User: Which surface of the target does this binder cover? The target is dihydrofolate reductase from Pseudomonadota, and the design is a 77-residue minibinder.

Target sequence: MSKITLIVAMNKERVIGTNNQLPWHIPEDLAYFKQVTLGKPIIMGRKTFESIGRVLPGRKNIVISNKGYQHEGVVCYSSLQNALDDNTTYEEICIIGGGQIFAEAIKFAGTIHITEVECDVTNPCAWFPALDPKVWQFNIIKEFVSSSGIKCIIKEYHKYDSN

Starting binder: MNRFIDEKFEEIRRAIDNGSDEELLEELKDLFALILMAAMMPDQKDYKRELEELAKEMAERRGISEEKIEEAKDEVF

This is the structural model for those sequences.
């Protein structure tokens, strides 16, 4: 079975979106995103793909839409489950968002990369689900101060072993 | 309104008037990075029209080719 990995940035209150759209500028997190995803399938919602505005190179781009979406360079599925079922030959599959896809994908996740951003957000509109600390443990991958002056910690979450 | 993205568009327009081609392309790569980060968040604005308008302005006022703009995209994405 493929490892299902979510990749997300959030503040201490788990905010992943705001009415101002982009609440922080952390180019180092984009570099980490590319490092983790390159060479792997990436799954996203249709709106996320359209906002990115192009196929992300070096990765199998998978788009979820229940309305028969087609685009050159992507593989489209009507549901997250169908995408996961059809891509079992990959060792790892990355879920990159948006918020609706994260909410659906969390129950399949074996690993979650979280960039914790020390940034207060006014007018939040979207949140990542809370992770139960009895289920999820983490390792710190990196701590840094971004070139924009924001303190960040990248954590890799995985479930406790259940023998 | 996205403050970082709106500010970057204005910085690029000022670089059209006052900067080198190298400065302009570096600012464009920063814009693409901002747009990519924003796109991975919920409810994001689509900047396609604004990018098309900027590309026209760069071509008309500075002669920067679509090929160079695509190269900048490839470095970021």
């Amino acid at each position: 079975m493929s490892k299902i990995t979510l990749i997300v940035a959030m503040n201490k209150e788990r905010v992943i979106g705001t009415n101002n759209q982009l609440p922080w500028h952390i180019p180092e997190d984009l570099a980490y995103f590319k490092q983790v995803t390159l060479g792997k399938p990436i799954i996203m919602g249709r709106k996320t793909f359209e906002s990115i505005g192009r196929v992300l190179p070096g990765r199998k781009n998978i788009v979820i839409s229940n309305k028969g979406y087609q685009h050159e360079g992507v593989v489209c599925y009507s549901s997250l489950q169908n995408a996961l079922d059809d891509n079992t030959t990959y060792e790892e599959i990355c879920i990159i968002g948006g918020g609706q896809i994260f909410a659906e994908a969390i129950k399949f996740a074996g690993t979650i990369h979280i960039t914790e951003v020390e940034c207060d957000v006014t007018n939040p509109c979207a949140w990542f689900p809370a992770l139960d600390p009895k289920v999820w443990q983490f390792n710190i991958i990196k701590e840094f101060v971004s070139s924009s002056g924001i303190k960040c910690i990248i954590k890799e979450y995985h479930k406790y072993d259940s023998n | 309104m996205n403050r970082f993205i709106d500010e970057k568009f204005e910085e690029i327009r000022r670089a059209i008037d006052n900067g080198s081609d190298e400065e302009l392309l570096e600012e464009l790569k920063d814009l693409f990075a901002l747009i990519l980060m924003a796109a991975m968040m919920p409810d994001q604005k689509d900047y396609k029209r604004e990018l098309e308008e900027l590309a026209k302005e760069m071509a008309e006022r500075r002669g920067i080719s679509e090929e160079k703009i695509e190269e900048a995209k490839d470095e970021v994405f």

Advisor: It covers a largely hydrophobic cleft lined by target Leu30, Phe33 and Ile52, with the Asn20 to His25 loop on one side and Arg54, Leu56 and Arg59 on another. The binder's second helix lies in the cleft, its N-terminus meets the loop, and its C-terminus reaches the arginines. Every structure and outcome here is predicted, and none comes from measurement.

User: What does F4Y/A33E do in the first round?

Advisor: It is about level with the start by the score. Binder Phe4, in the first helix, rests on target Trp24 and His25, whereas Tyr4 lies against Leu22. In the second helix, binder Glu33 reaches target Leu30, which alanine only grazes. The starting design remains the current lead.

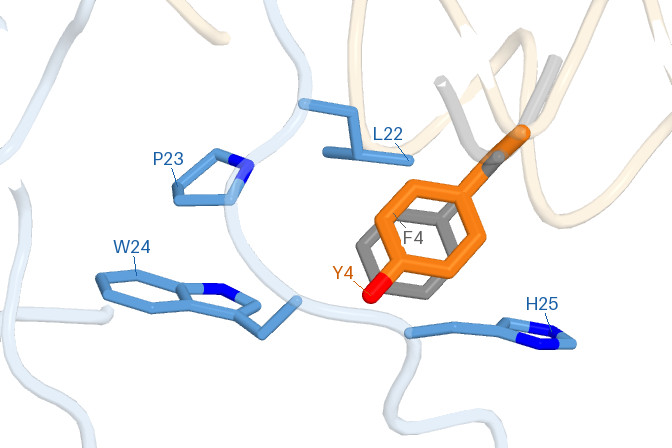
F4Y beside target Leu22, Trp24 and His25, with the old side chain gray, the new one orange and the target's residues blue. The close-ups each come from a single predicted structure, whose polar contacts are dashed; only those that persist from model to model count as bonds in the text.

User: What about K45P/F77R?

Advisor: That pair is inferior by the score, with no reliable placement on the target. The binder's terminal Phe77 normally lies against target Ile52, Arg54 and Leu56, while binder Lys45 brushes target Ser51. Proline may disturb the third helix, and arginine may be repelled by the target's own arginines.

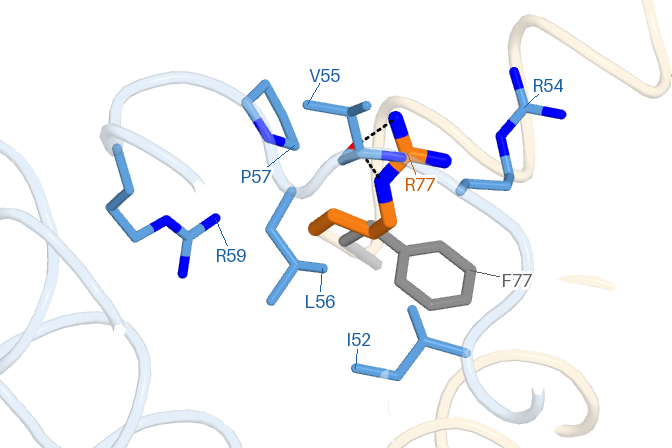
The site of F77R, with target Ile52, Arg54, Leu56 and Arg59.

User: And F4Y/M40Q?

Advisor: By the score it is inferior, and its position on the target is uncertain. In the current lead, binder Phe4 touches target Trp24 and His25, and binder Met40, in the second helix, meets target Phe33. Burying a polar amide in that cleft may be costly.

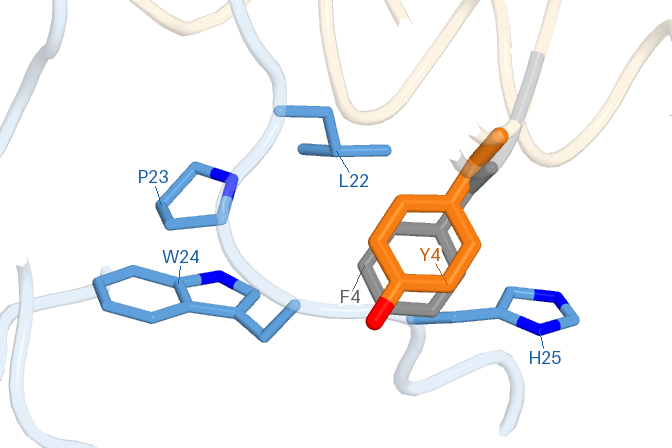
The site of F4Y, with target Leu22, Pro23, Trp24 and His25.

User: How does F4L/D74E fare?

Advisor: The score is essentially unchanged, so neither substitution is kept. Binder Leu4 touches target Leu22 and Trp24 instead of Trp24 and His25. In the fourth helix, binder Asp74 forms a salt bridge with target Arg54, while Glu74 only skims target Lys34. That bridge therefore seems dispensable.

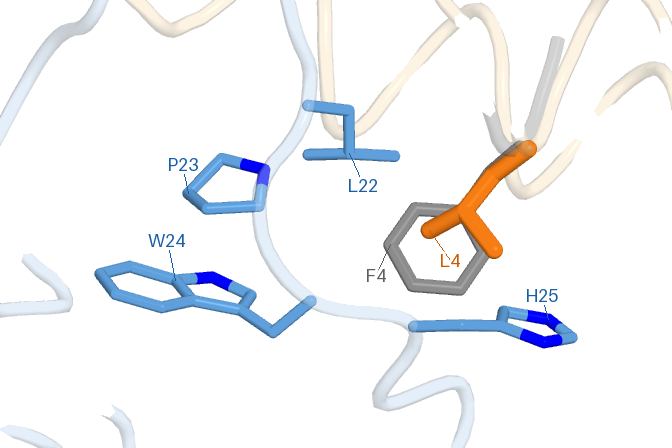
F4L beside target Leu22, Trp24 and His25.

User: What happens with M40F/Y47F?

Advisor: This design is superior by the score and becomes the current lead. Binder Phe40 keeps methionine's contact with target Phe33 and adds Thr48, Ile52 and Ile96. In the third helix, binder Phe47 settles against target Leu22, where tyrosine has no lasting contact. Both rings plausibly bury more nonpolar surface, though their contributions cannot be separated.

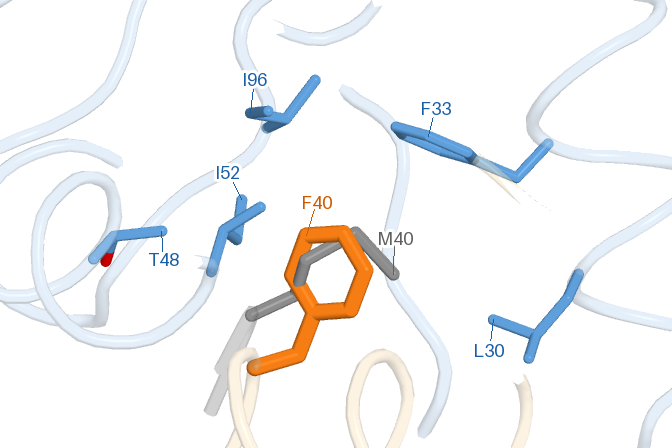
M40F among target Phe33, Thr48, Ile52 and Ile96.

User: How about M37H/F77Y?

Advisor: It is inferior to the current lead by the score. Binder His37, in the second helix, retains methionine's contacts with the target loop and Leu30, and adds a hydrogen bond to the target Ile26 backbone. Binder Tyr77 stays on target Arg54 and Leu56 but loses Ile52. An added hydrogen bond evidently does not guarantee a gain.

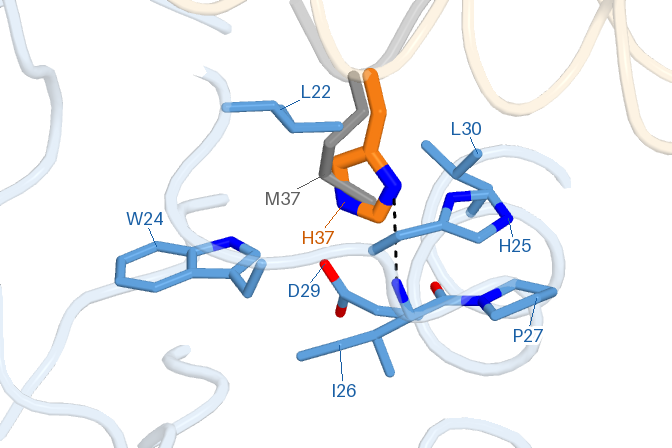
M37H beside target Trp24, His25, Ile26 and Leu30.

User: What comes of L34Y/A39L?

Advisor: The result is far inferior by the score, and no dependable complex emerges. Both positions lie in the second helix, where binder Leu34 touches target His25 and binder Ala39 fits against target Ser51 and Ile52. Larger side chains may leave the helix no room to seat itself.

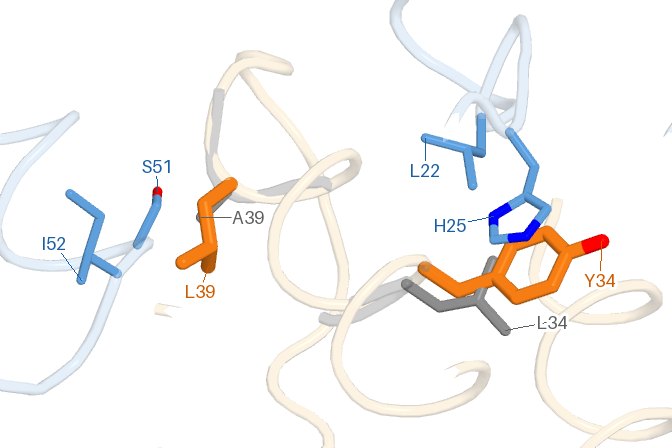
The sites of L34Y/A39L, with target Leu22, His25, Ser51 and Ile52.

User: And F4Y/M37Q?

Advisor: By the score this pair is superior, and both substitutions enter the current lead. Binder Gln37 keeps most of methionine's contacts and hydrogen-bonds to target His25 and the Ile26 backbone; an amide, both donor and acceptor, may suit this polar edge. Binder Tyr4 keeps target His25 and adds Ser148, while binder Met1 now rests on target Pro23, Trp24 and His25. The gain belongs to the pair.

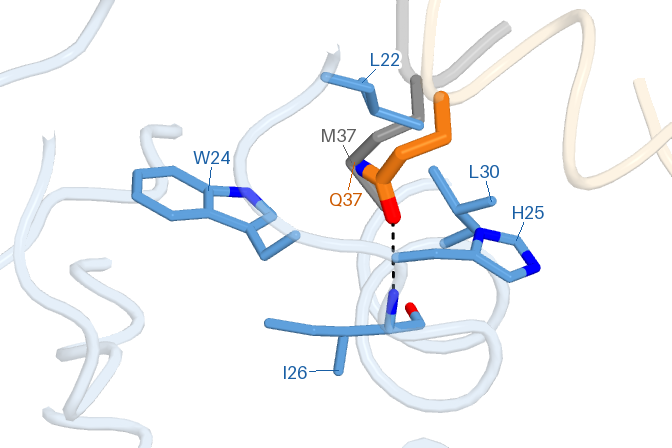
M37Q beside target Leu22, His25, Ile26 and Leu30.

User: What does A33G/L36K give?

Advisor: A design far inferior by the score, with no trustworthy bound arrangement. In the current lead's second helix, Leu36 leans on target Leu30 and Ala33 makes only glancing contact. Lysine would bring charge to a nonpolar patch, and glycine may loosen the helix.

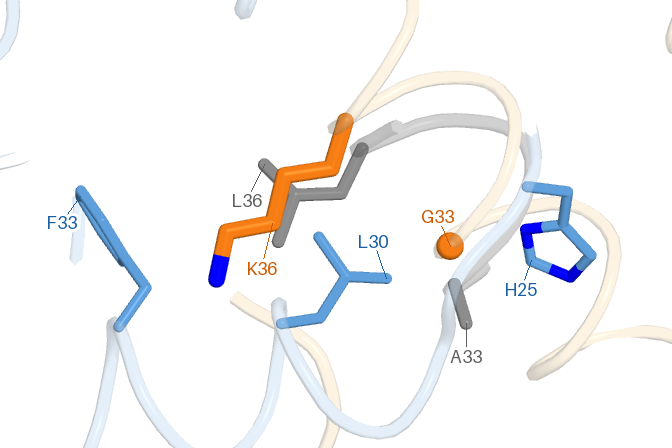
The sites of A33G/L36K, with target His25, Leu30 and Phe33.

User: How does the round with L34F/F47I go?

Advisor: It is far inferior by the score. Binder Phe34 keeps leucine's contact with target His25 and adds Leu22, which binder position 47 touches before and after. Binder Met1, however, leaves the target loop. That may matter, but the contacts do not clearly explain so large a drop.

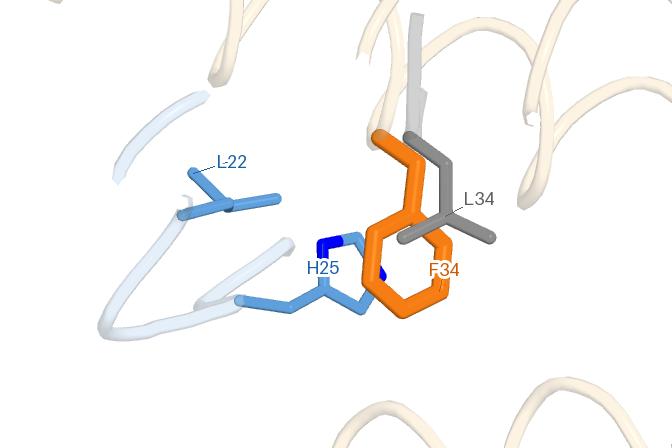
L34F beside target Leu22 and His25.

User: What about L34S/E75A?

Advisor: This too is far inferior by the score. Binder Ser34 replaces nonpolar contact with target His25 by a hydrogen bond. In the fourth helix, binder Ala75 lacks the backbone hydrogen bond that Glu75 makes to target Lys34, and binder Met1 again comes off the loop. The polar gain may not repay those losses.

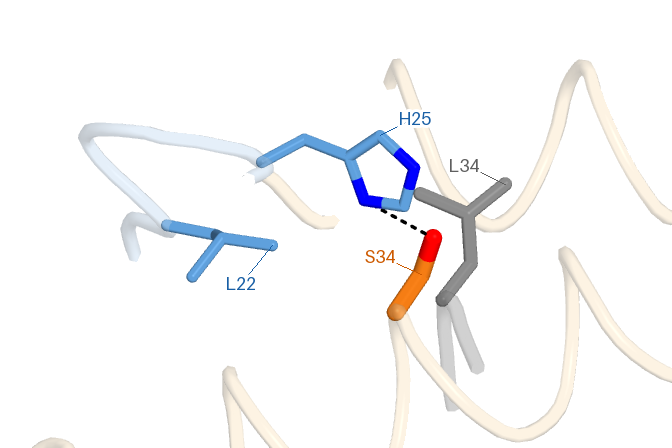
L34S beside target Leu22 and His25.

User: And F40Y/P42T?

Advisor: By the score, the variant is far inferior. Binder Tyr40 keeps phenylalanine's contacts with target Leu30, Phe33 and Ile52 and adds Thr48, but its hydroxyl shows no hydrogen bond to the target and may be costly to bury. In the loop after the second helix, binder Pro42 meets target Gly17 and Cys125, whereas Thr42 moves to target Asn20. Binder Met1 also loses its contacts.

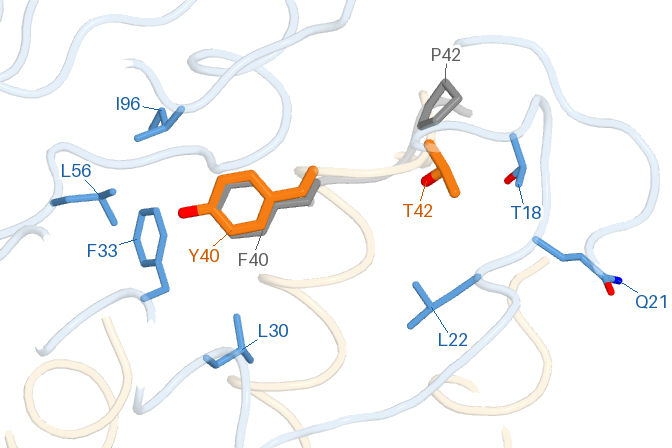
F40Y/P42T among target Thr18, Leu22, Leu30, Phe33 and Ile96.

User: What is the effect of Y4E/F40L?

Advisor: It leaves the design far inferior by the score. Binder Glu4 keeps target Ser148 but loses His25, and binder Leu40 keeps target Phe33 and Ile52 but loses Leu30. With binder Met1 detached too, removing both rings appears to thin the packing at loop and cleft alike.

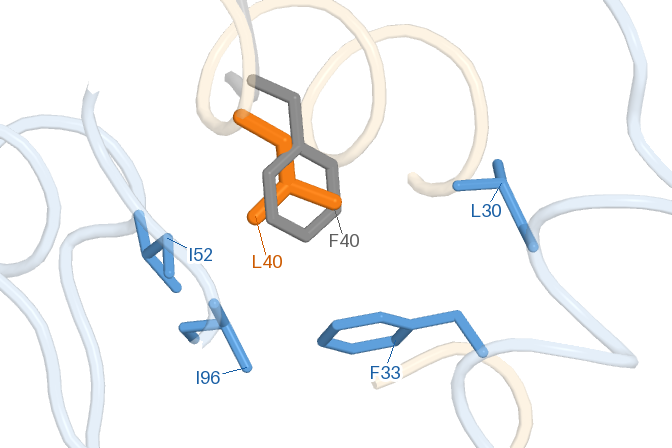
F40L among target Leu30, Phe33, Ile52 and Ile96.

User: How does E75K/F77L compare?

Advisor: It is far inferior by the score and cannot be placed with confidence. In the current lead, the backbones of Glu75 and Phe77 hydrogen-bond to target Lys34 and Arg59 respectively, and the ring lies on target Arg54 and Leu56. Lysine may be repelled by this positive surface, and leucine may cover it less well.

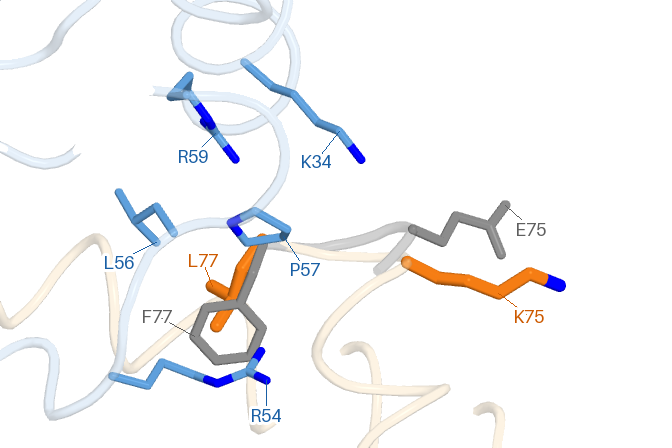
The sites of E75K/F77L, with target Lys34, Arg54, Leu56 and Arg59.

User: What happens with A38T/F40S?

Advisor: The pair is far inferior by the score, and its contacts are unresolved. Binder Ala38 lightly touches target Leu22 and Ser51, while binder Phe40 fills the cleft. Serine would probably leave a cavity there, and beta-branched threonine may strain the second helix.

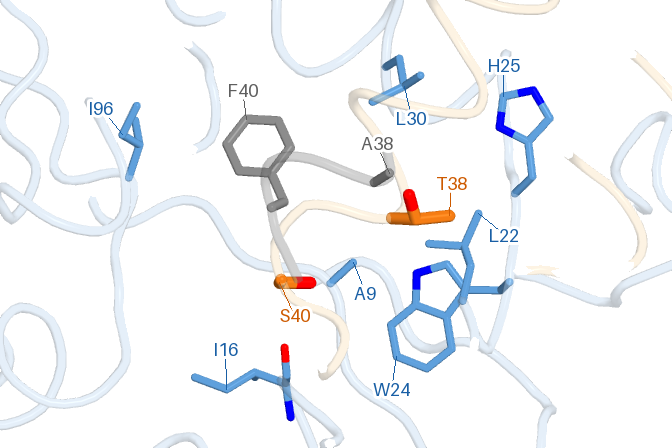
A38T/F40S laid onto the earlier design's pose, near target Leu22, Trp24, Leu30 and Ile96.

User: And P42Y/D43Y?

Advisor: That design is inferior by the score. In the binder's loop, Tyr42 gives up proline's contact with target Gly17, keeps Cys125, adds Gly98 and Ala126, and hydrogen-bonds to the Gly99 backbone. Binder Tyr43 meets target Asn20 and Gln21, where aspartate only grazes Asn19. Losing proline's rigidity and the contacts of binder Met1 may outweigh these additions.

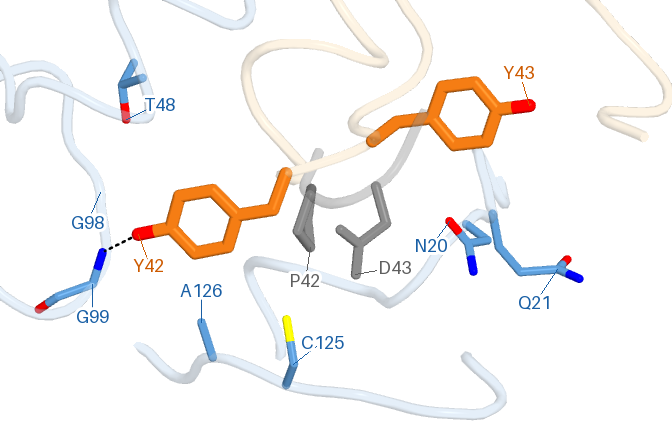
P42Y/D43Y among target Asn20, Gln21, Gly98, Gly99 and Cys125.

User: What does K73R/F77Y do?

Advisor: It is superior by the score and takes over as the current lead. Binder Arg73, in the fourth helix, lies against target Arg54 despite their like charges, just as lysine does. Binder Tyr77 preserves phenylalanine's contacts with target Arg54, Leu56 and Arg59, while binder Asp74 loses its salt bridge. The contacts do not explain the gain, and F77Y also appears in an inferior pair with M37H, so neither substitution earns sole credit.

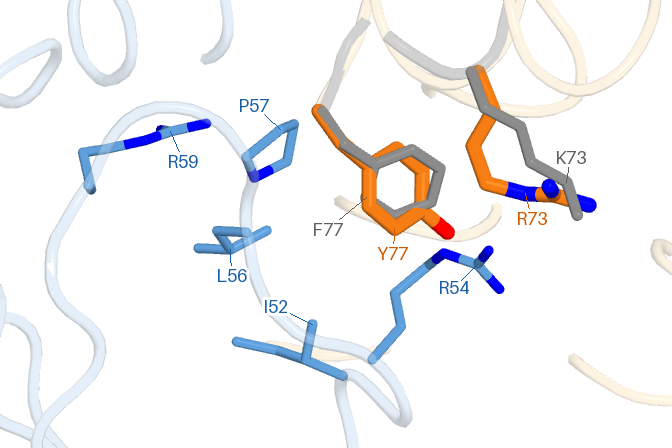
K73R/F77Y beside target Ile52, Arg54, Leu56 and Arg59.

User: How about F40L/K48R?

Advisor: By the score it is inferior. Binder Leu40 retains target Ile52 but lets go of Phe33 and Thr48. In the third helix, binder Arg48 keeps lysine's hydrogen bonds to target Ser51 and adds packing there, while binder Ala39 loses its backbone bond to that serine. A less completely filled cleft is a plausible cause.

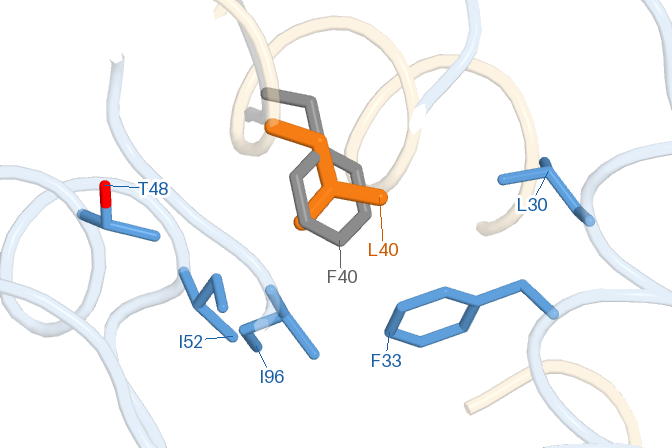
F40L among target Phe33, Thr48 and Ile52.

User: And N2S/K48R?

Advisor: It roughly ties by the score, so the current lead stays. In the first helix, binder Ser2 loses asparagine's hydrogen bond to target Gln21. Binder Arg48 rests on target Ser51 and bonds to its backbone, but lacks lysine's bond to its side chain. These polar details seem to matter little, unless their effects cancel.

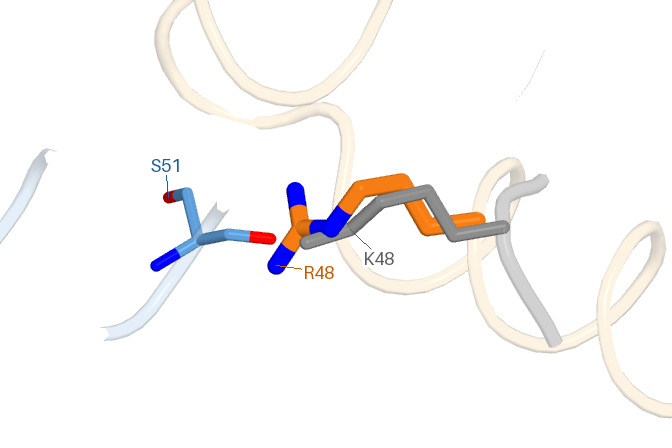
K48R beside target Ser51.

User: Which design is best overall?

Advisor: The one carrying F4Y/M37Q/M40F/Y47F/K73R/F77Y. It is far superior to the start by the score, and its interface is predicted with confidence.

Final binder: MNRYIDEKFEEIRRAIDNGSDEELLEELKDLFALILQAAFMPDQKDFKRELEELAKEMAERRGISEEKIEEARDEVY

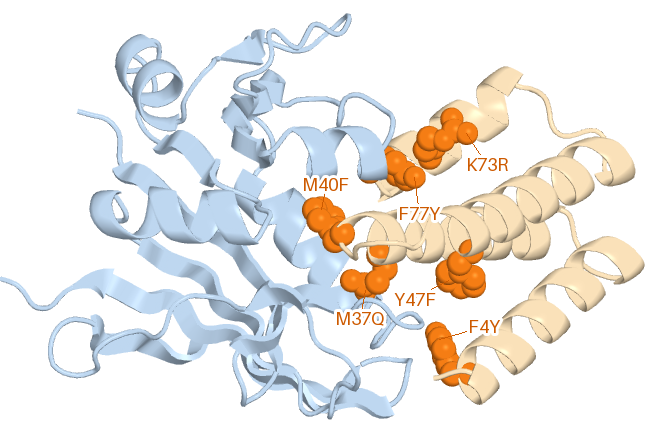
The whole final complex, with the target pale blue, the binder pale orange and the side chains that differ from the start as orange spheres.

User: What does this target want from a binder?

Advisor: The predictions favor a hydrophobic center with polar contacts at its edges, though paired substitutions make each single preference an inference. At binder position 40 they favor phenylalanine, set among target Phe33, Thr48 and Ile52 and flanked by binder Leu36 and a small Ala39. Along the target's loop they favor a hydrogen-bonding glutamine at binder position 37, with Met1, Tyr4, Leu34 and Phe47 supplying packing and Pro42 kept nearby. At the binder's C-terminus they favor an aromatic residue against target Arg54 and Leu56, with binder Tyr77 and Arg73 doing best together.

They disfavor pairs that make binder position 40 smaller or more polar, replace Leu34 with a ring or serine, enlarge Ala39, remove Pro42, put glycine or proline into the contacting helices, or bring positive charge to positions 36, 75 or 77. Extra contacts alone do not ensure stronger predicted binding.